Refining a minibinder against a Mycobacteroides transcriptional regulator

A proline presents its rigid ring beside a tyrosine in a loop of the target, a helix-turn-helix transcriptional regulator from Mycobacteroides. That loop, a nearby helix and the loop following it formed the site for an 83-residue helical minibinder. Nothing was measured in a laboratory, so every structure and outcome here is a computed prediction.

Target sequence: MTYSEQSVELSEQSTTYLRPVQVEEQYPVKANHLAQLRHQGRGPRYIKRGRLIAYRASDIEQWLNDGLVEPRPPVVPSTSSRRRKASA

Starting binder: PSIEELARNIESEAAFREILRRLKQLSGREFQDALTVIARAAIERYPSPEEARAHFLRLAPEMEGMINVIVRRYERVAAALQQ

The two are predicted to dock like this:
Amino acid sequence: MTYSEQSVELSEQSTTYLRPVQVEEQYPVKANHLAQLRHQGRGPRYIKRGRLIAYRASDIEQWLNDGLVEPRPPVVPSTSSRRRKASA
Amino acid sequence: PSIEELARNIESEAAFREILRRLKQLSGREFQDALTVIARAAIERYPSPEEARAHFLRLAPEMEGMINVIVRRYERVAAALQQ
Repeated sequence: MTYSEQSVELSEQSTTYLRPVQVEEQYPVKANHLAQLRHQGRGPRYIKRGRLIAYRASDIEQWLNDGLVEPRPPVVPSTSSRRRKASA
Repeated sequence: PSIEELARNIESEAAFREILRRLKQLSGREFQDALTVIARAAIERYPSPEEARAHFLRLAPEMEGMINVIVRRYERVAAALQQ
């Protein structure tokens, strides 16, 4: 075993970067869904350099564990909106 | 077999690999629930998340990403159980 600078980088933070297709290969999330989330300003953190999109593996792992399993709906407006539209 | 049955045998390579395959097919609530079941089983078998990670990496070294997801849930569930 010899010195590895990659080992030092890993001890600071996970530095494995994945393109969206690699995320889809390793984790239960579609690359198209990640793109939709990016467009919405949601989802895991990512790095953008020009056309390159990359995700840190640790950010994907944390995002999956945050467990946003249901949409966070504002439940307030669904019934009254419908009635107003019908009369106008 | 059910996720609960597979989880009871989580130390087995065959069961663990099937668990990983099943998790890759799930999403949303089903994924979160299965992940919690797996994490609870890991807590019962391994005294620390580090020990669980080390064992899982020996069973399926190419699945490090999903192993880390399981271990993060281990940590959350274990912390909740101490309350």

At the start, the binder's Phe31 and Met66 rested on that proline, the target's Pro28, and its Val69 lay against the target's Tyr27 and Glu61. Polar binder side chains reached the target's Glu61 and Asn65 and several backbone groups. Each design was made from the running best, initially the starting binder, and compared with it. Substituted residues always belong to the binder, and the partners they touch to the target.

The first design combined Leu26→Val and Val69→Trp. Leu26, in a loop, grazed Pro28, while Val69, in the fifth helix, met Tyr27 and Glu61 and hydrogen-bonded through its backbone to Asn65. The predicted consequence for complex formation was a large loss. No reliable pose emerged. Tryptophan may have been too bulky for valine's place, although the two substitutions were not separated.

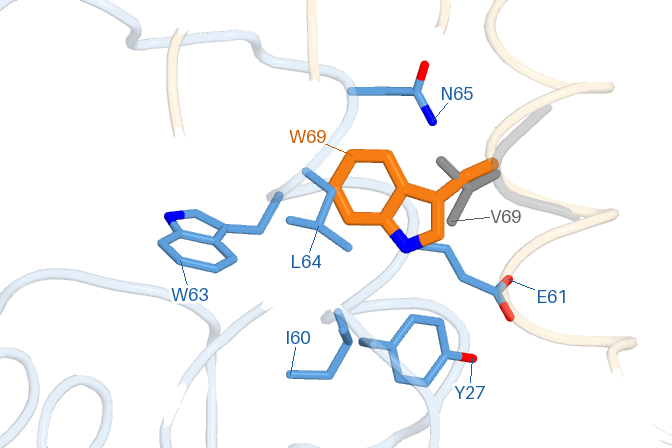
Val69→Trp laid onto the earlier pose near the target's Tyr27, Glu61, Leu64 and Asn65, with the old side chain gray, the new one orange and target residues blue. Here and below, any dashes link polar atoms that lie close in one sampled model; some don't hold up in repeat predictions, and the text doesn't count them.

Leu20→His and Gln25→Asn changed two residues of the second helix, neither in steady contact with the target. Predicted binding by this variant surpassed that of the running best, which it replaced. His20 settled against Tyr27 and Pro28, and Asn25 hydrogen-bonded to Lys30. The binder's Leu23 and Lys24 also gained contact with Pro28, though a few contacts elsewhere lapsed. Fuller coverage of the proline loop probably helped, but the credit belongs to the pair.

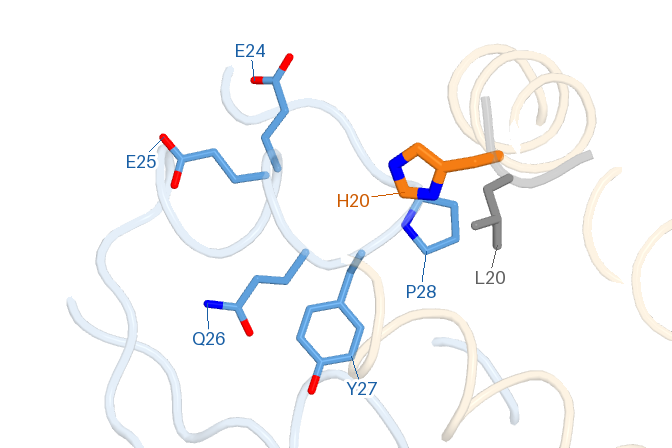
Leu20→His beside the target's Glu24, Tyr27 and Pro28, with the old binder laid onto the new pose.

His20→Leu came next, with Gly65→Asn. His20 lay on Tyr27 and Pro28, and Gly65 brushed Gln26, Tyr27 and Glu61. Owing to these substitutions, the modelled complex weakened sharply. The binder could not be placed with confidence. Removing the histidine ring and adding a side chain where glycine allowed a close approach could each have contributed.

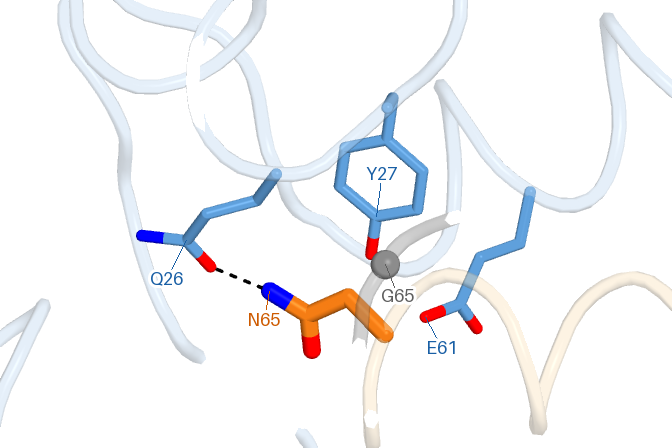
Gly65→Asn near the target's Gln26, Tyr27 and Glu61.

Asn68→Phe replaced a residue that both leaned on Glu61 and hydrogen-bonded to it. Computationally, the binder carrying it bound less favorably than the running best. Phe68 still touched Glu61 but without the hydrogen bond, and the binder's His20 and Val69 lost contact with Tyr27 and Glu61, respectively. A nonpolar ring is probably a poor partner for this carboxylate.

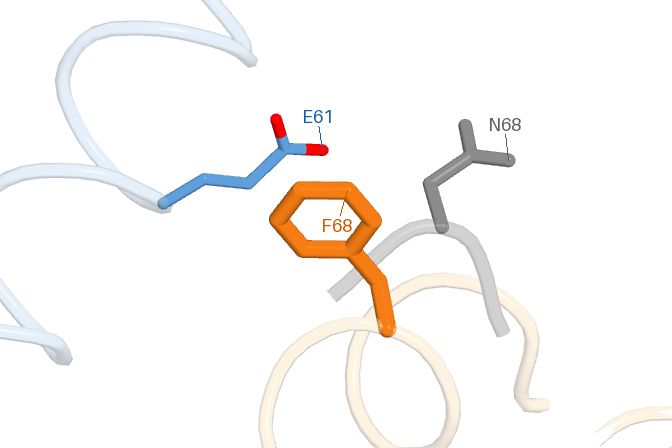
Asn68→Phe next to the target's Glu61.

Another design paired His20→Leu with Val69→Ile. His20 covered Tyr27 and Pro28, and Val69 now nestled among Tyr27, Glu61 and Leu64, still bonded to Asn65. The variant was predicted to be affinity-lowering. The pose shifted, and although Ile69 kept valine's partners, Leu20 had no steady contact and the binder's Leu23 and Lys24 left Pro28. This points toward the loss of histidine, without clearing isoleucine.

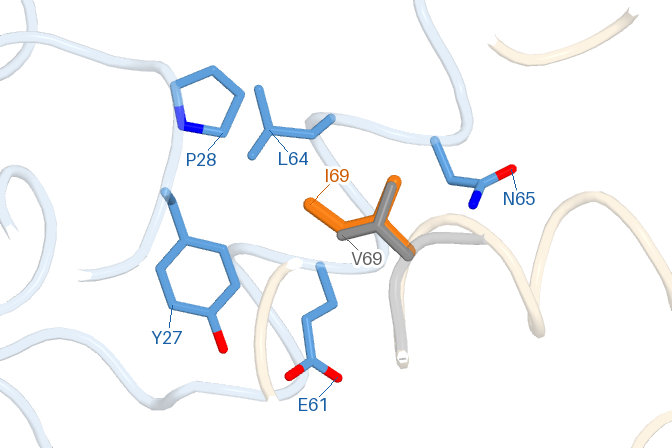
Val69→Ile among the target's Tyr27, Glu61, Leu64 and Asn65, with the old binder laid onto the new pose.

Met63→Val altered a loop residue that skimmed Gln26, and Val69→Ser accompanied it at the position facing Tyr27, Glu61 and Leu64. For complex formation, the computed result was a large loss. No dependable pose was found. Small, polar serine would probably fill the space between the tyrosine and leucine poorly, though the loop substitution may also have mattered.

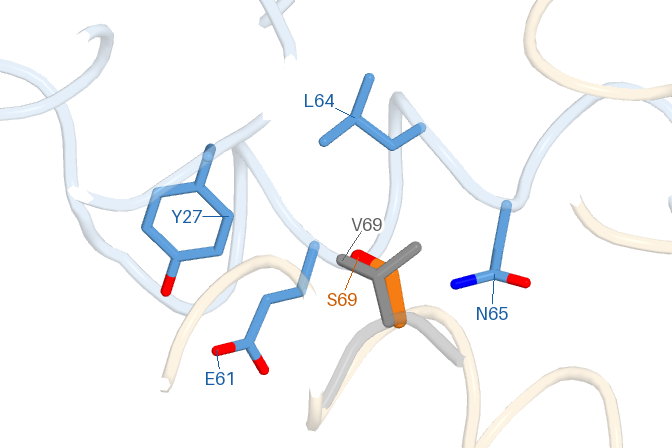
Val69→Ser laid onto the earlier pose near the target's Tyr27, Glu61, Leu64 and Asn65.

Val69→Tyr was then combined with Arg73→Asn. Val69 sat against Tyr27, Glu61 and Leu64, whereas Arg73 by now only brushed Leu64 and Asn65. Predicted binding trailed far behind that of the running best. Again there was no trustworthy pose. As with tryptophan, a large ring at position 69 may not have fitted, but neither was tested alone.

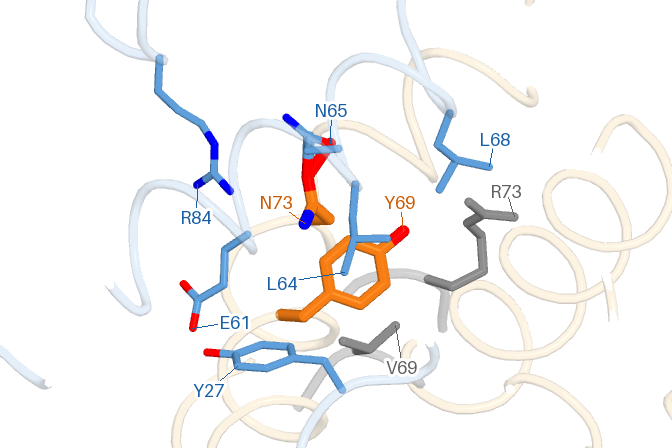
Val69→Tyr and Arg73→Asn with the target's Tyr27, Glu61, Leu64, Asn65 and Leu68.

Arg76→Tyr exchanged a residue that hydrogen-bonded to the backbone of Asn65. With this substitution, the modelled complex weakened. Tyr76 lay against Leu68 instead. Backbone carbonyls near the end of a helix often welcome a flexible, positively charged donor, and the new nonpolar contact apparently did not make up for losing one.

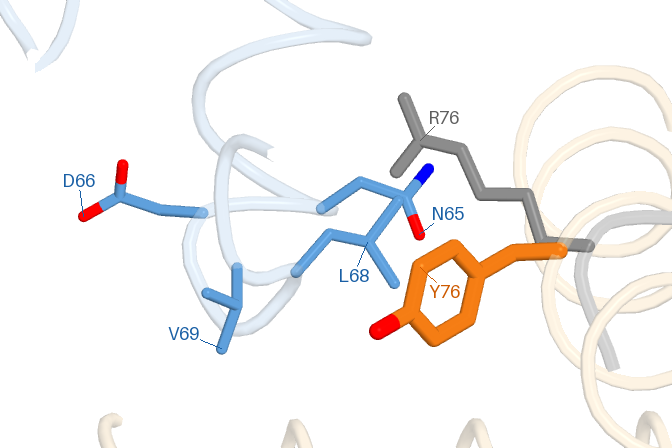
Arg76→Tyr near the target's Asn65, Asp66 and Leu68.

Gln32→His changed a residue of the third helix that hydrogen-bonded to the backbone of Leu64 and rested on Gly67. In the computation, this binder compared unfavorably with the running best. His32 touched Asn65 and Gly67 and bonded to the backbone of Gly67 instead. Glutamine's reach may have suited the site better, but the contacts alone do not explain the decline.

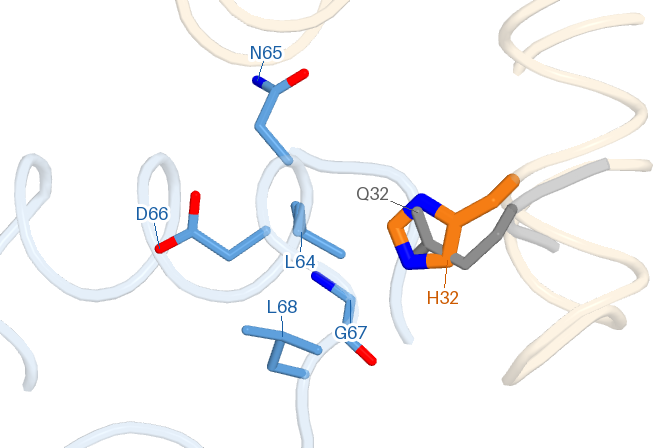
Gln32→His beside the target's Leu64, Asn65 and Gly67.

Phe31→Tyr and Arg72→Tyr were tried together. Phe31 bridged Pro28 and Leu64, and Arg72 leaned on Asn65. The variant was predicted to be strongly affinity-lowering. Tyr31 stayed on Leu64 and hydrogen-bonded to its backbone but lost Pro28, while Tyr72 still met Asn65. The added hydroxyl may have drawn the ring off the proline, and removing a positive charge near the target's Glu61 may have added to the cost.

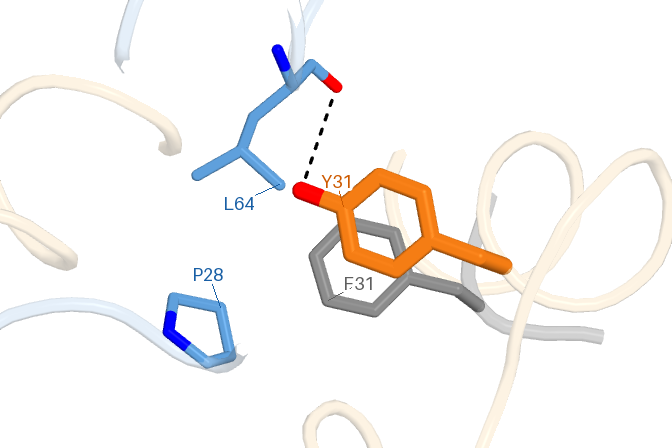
Phe31→Tyr with the target's Pro28 and Leu64.

Gln32→Arg was paired with Met63→Glu. Gln32 met Gly67 and the backbone of Leu64, and Met63 lightly touched Gln26. The predicted effect on complex formation was a large loss. The modelling settled on no clear pose. Arginine may have been too long for glutamine's place, or the new glutamate may have been repelled by the target's acidic Glu24 and Glu25.

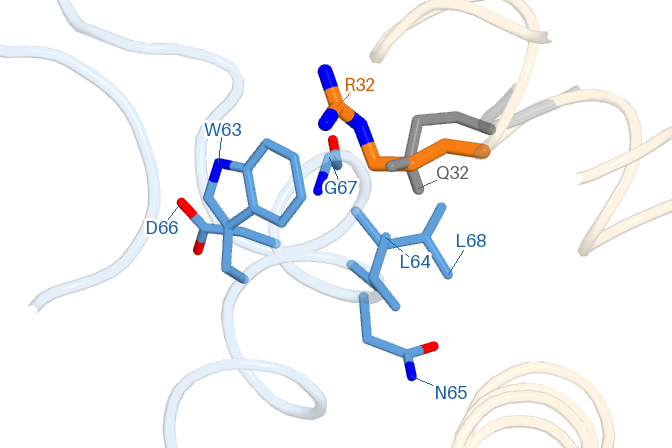
Gln32→Arg laid onto the earlier pose near the target's Leu64, Asn65 and Gly67.

Arg73→Trp and Arg76→Ile replaced one arginine that grazed Leu64 and Asn65 and another that bonded to the backbone of Asn65. Computed binding fell short of that of the running best. Trp73 hydrogen-bonded to Asn65 and lay on Leu68, which Ile76 only skimmed. The binder's His20 meanwhile left Tyr27 and Pro28 for the backbone of Glu24. Contacts gained at one end of the interface seem to have been outweighed by those given up at the other.

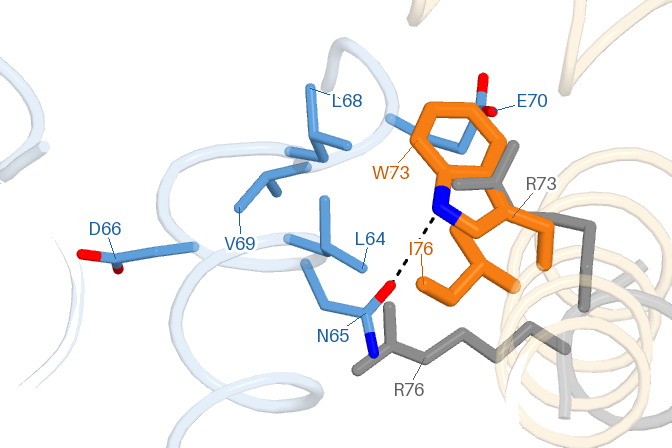
Arg73→Trp and Arg76→Ile near the target's Leu64, Asn65 and Leu68.

Asn68→Asp and Arg72→Glu changed the residues that hydrogen-bonded to Glu61 and rested on Asn65, respectively. Owing to the pair, the predicted complex became much weaker. No credible pose remained. Both substitutions put negative charge near the target's Glu61, making repulsion a likely explanation.

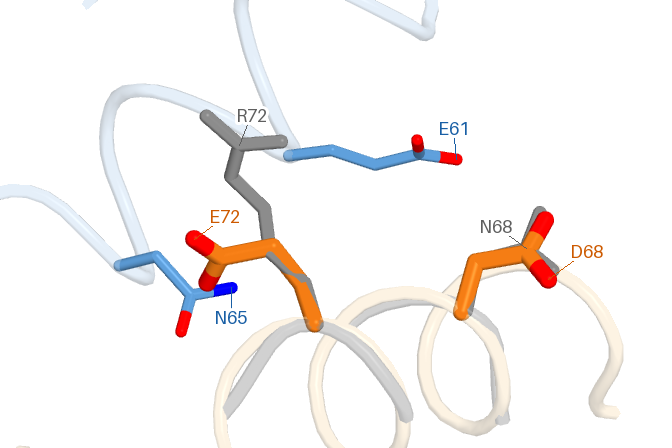
Asn68→Asp and Arg72→Glu laid onto the earlier pose near the target's Glu61 and Asn65.

Gln32→Phe and Arg76→Ala replaced side chains that hydrogen-bonded to the backbone of Leu64 and Asn65, respectively. Computationally, this binder bound far less favorably than the running best. Phe32 found Leu68, Ala76 made no lasting contact, and the backbone of the binder's Arg73 gained a bond to Asn65. Neither new side chain can donate a hydrogen bond, which probably left the end of the target's helix poorly matched.

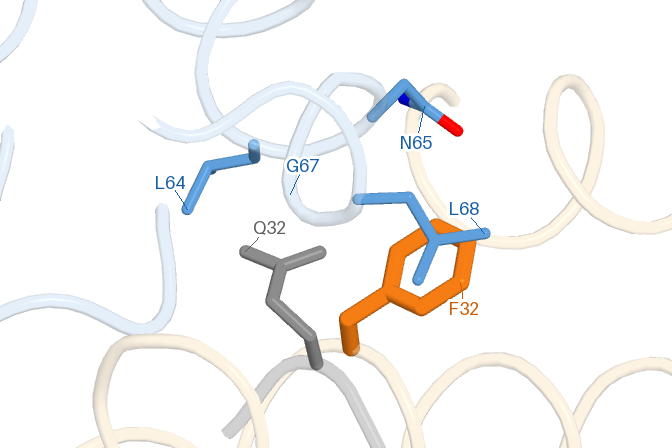
Gln32→Phe near the target's Leu64, Gly67 and Leu68.

Leu23→Gln and Phe31→Met altered two residues lying on Pro28, with Phe31 also touching Leu64. The prediction marked this variant as strongly affinity-lowering. Its position on the target was uncertain. A polar amide and a flexible chain probably made a poorer seat for the proline ring than leucine and phenylalanine had.

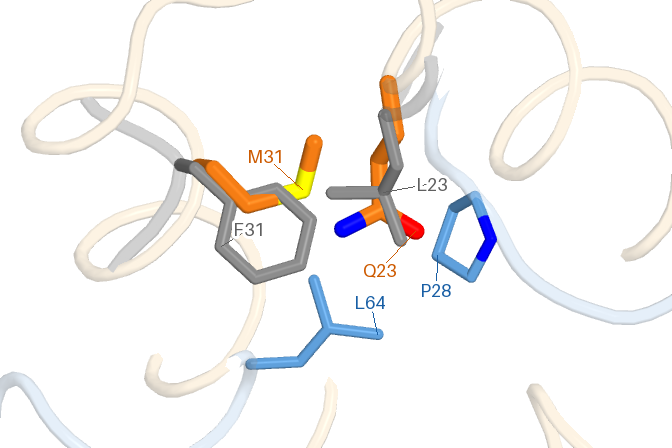
Leu23→Gln and Phe31→Met laid onto the earlier pose near the target's Pro28 and Leu64.

Arg73→Ala shortened a residue that only brushed Leu64 and Asn65. The predicted consequence for complex formation was a gain, and this design became the running best. Ala73 just reached Asn65. The binder's His20 gained hydrogen bonds to the backbone of Glu24 and Tyr27, and its Gln32 met Leu68, while its Lys24 and Arg76 lost their bonds to the target's backbone. Trimming a long, little-used side chain in favor of helix-friendly alanine may have let the binder settle better.

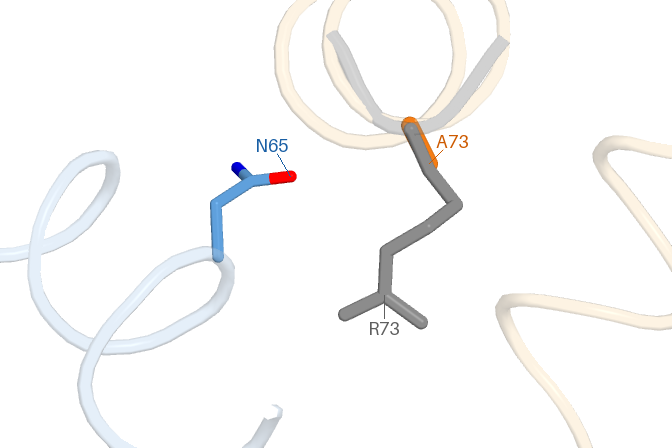
Arg73→Ala beside the target's Asn65, with the old binder laid onto the new pose.

Asn68→Lys was combined with Arg76→Lys. Asn68 touched and hydrogen-bonded to Glu61, and Arg76 now rested on the target's Val69. Predicted binding exceeded that of the running best, so both substitutions were kept. The pose shifted, with Lys68 forming a salt bridge to Glu61 and Lys76 restoring the hydrogen bond to the backbone of Asn65. Both lysines plausibly suited their oxygen partners, although their shares of the gain are unknown.

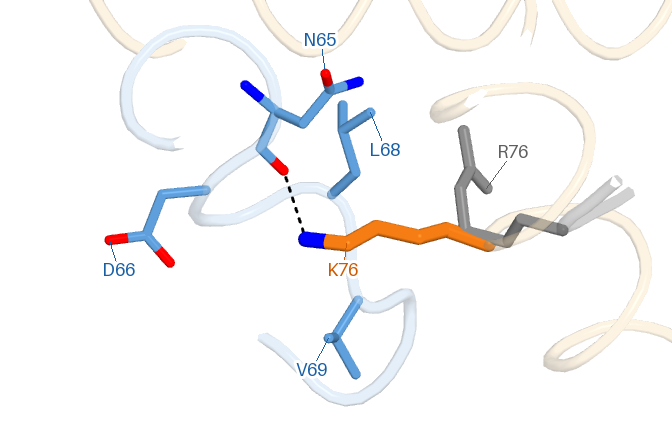
Arg76→Lys near the target's Asn65, Asp66, Leu68 and Val69.

That design was the best overall, carrying Leu20→His, Gln25→Asn, Asn68→Lys, Arg73→Ala and Arg76→Lys. It had a confidently modelled interface and was predicted to bind far better than the starting binder.

Final binder: PSIEELARNIESEAAFREIHRRLKNLSGREFQDALTVIARAAIERYPSPEEARAHFLRLAPEMEGMIKVIVRAYEKVAAALQQ

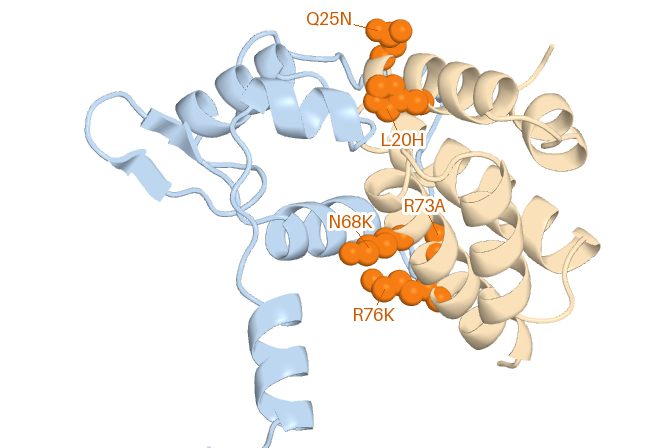
The final complex, with the target pale blue, the binder pale orange and the side chains that differ from the start as orange spheres.

The predictions favor a binder that surrounds the target's Pro28, here with His20, Leu23, Lys24, Phe31 and Met66. At binder position 20, histidine offers both a ring for packing and hydrogen bonds to the loop's backbone, while Asn25 reaches the target's Lys30. Position 31 appears to want a nonpolar ring spanning the target's Pro28 and Leu64, and position 69 a compact hydrophobic side chain, such as valine, against the target's Tyr27 and Leu64.

Along the target's helix, the predictions favor positive charge at binder position 68 opposite Glu61, a flexible basic donor at 76 for the backbone of Asn65, and a small residue at 73. Glutamine fared best at 32, although it made no steady contact in the final pose. The choices to avoid, several inferred only from paired substitutions, are acidic residues near the target's Glu61, large rings or serine at binder position 69, polar replacements for the binder's Leu23 and Phe31, and nonpolar side chains in place of the donors at 68 and 76.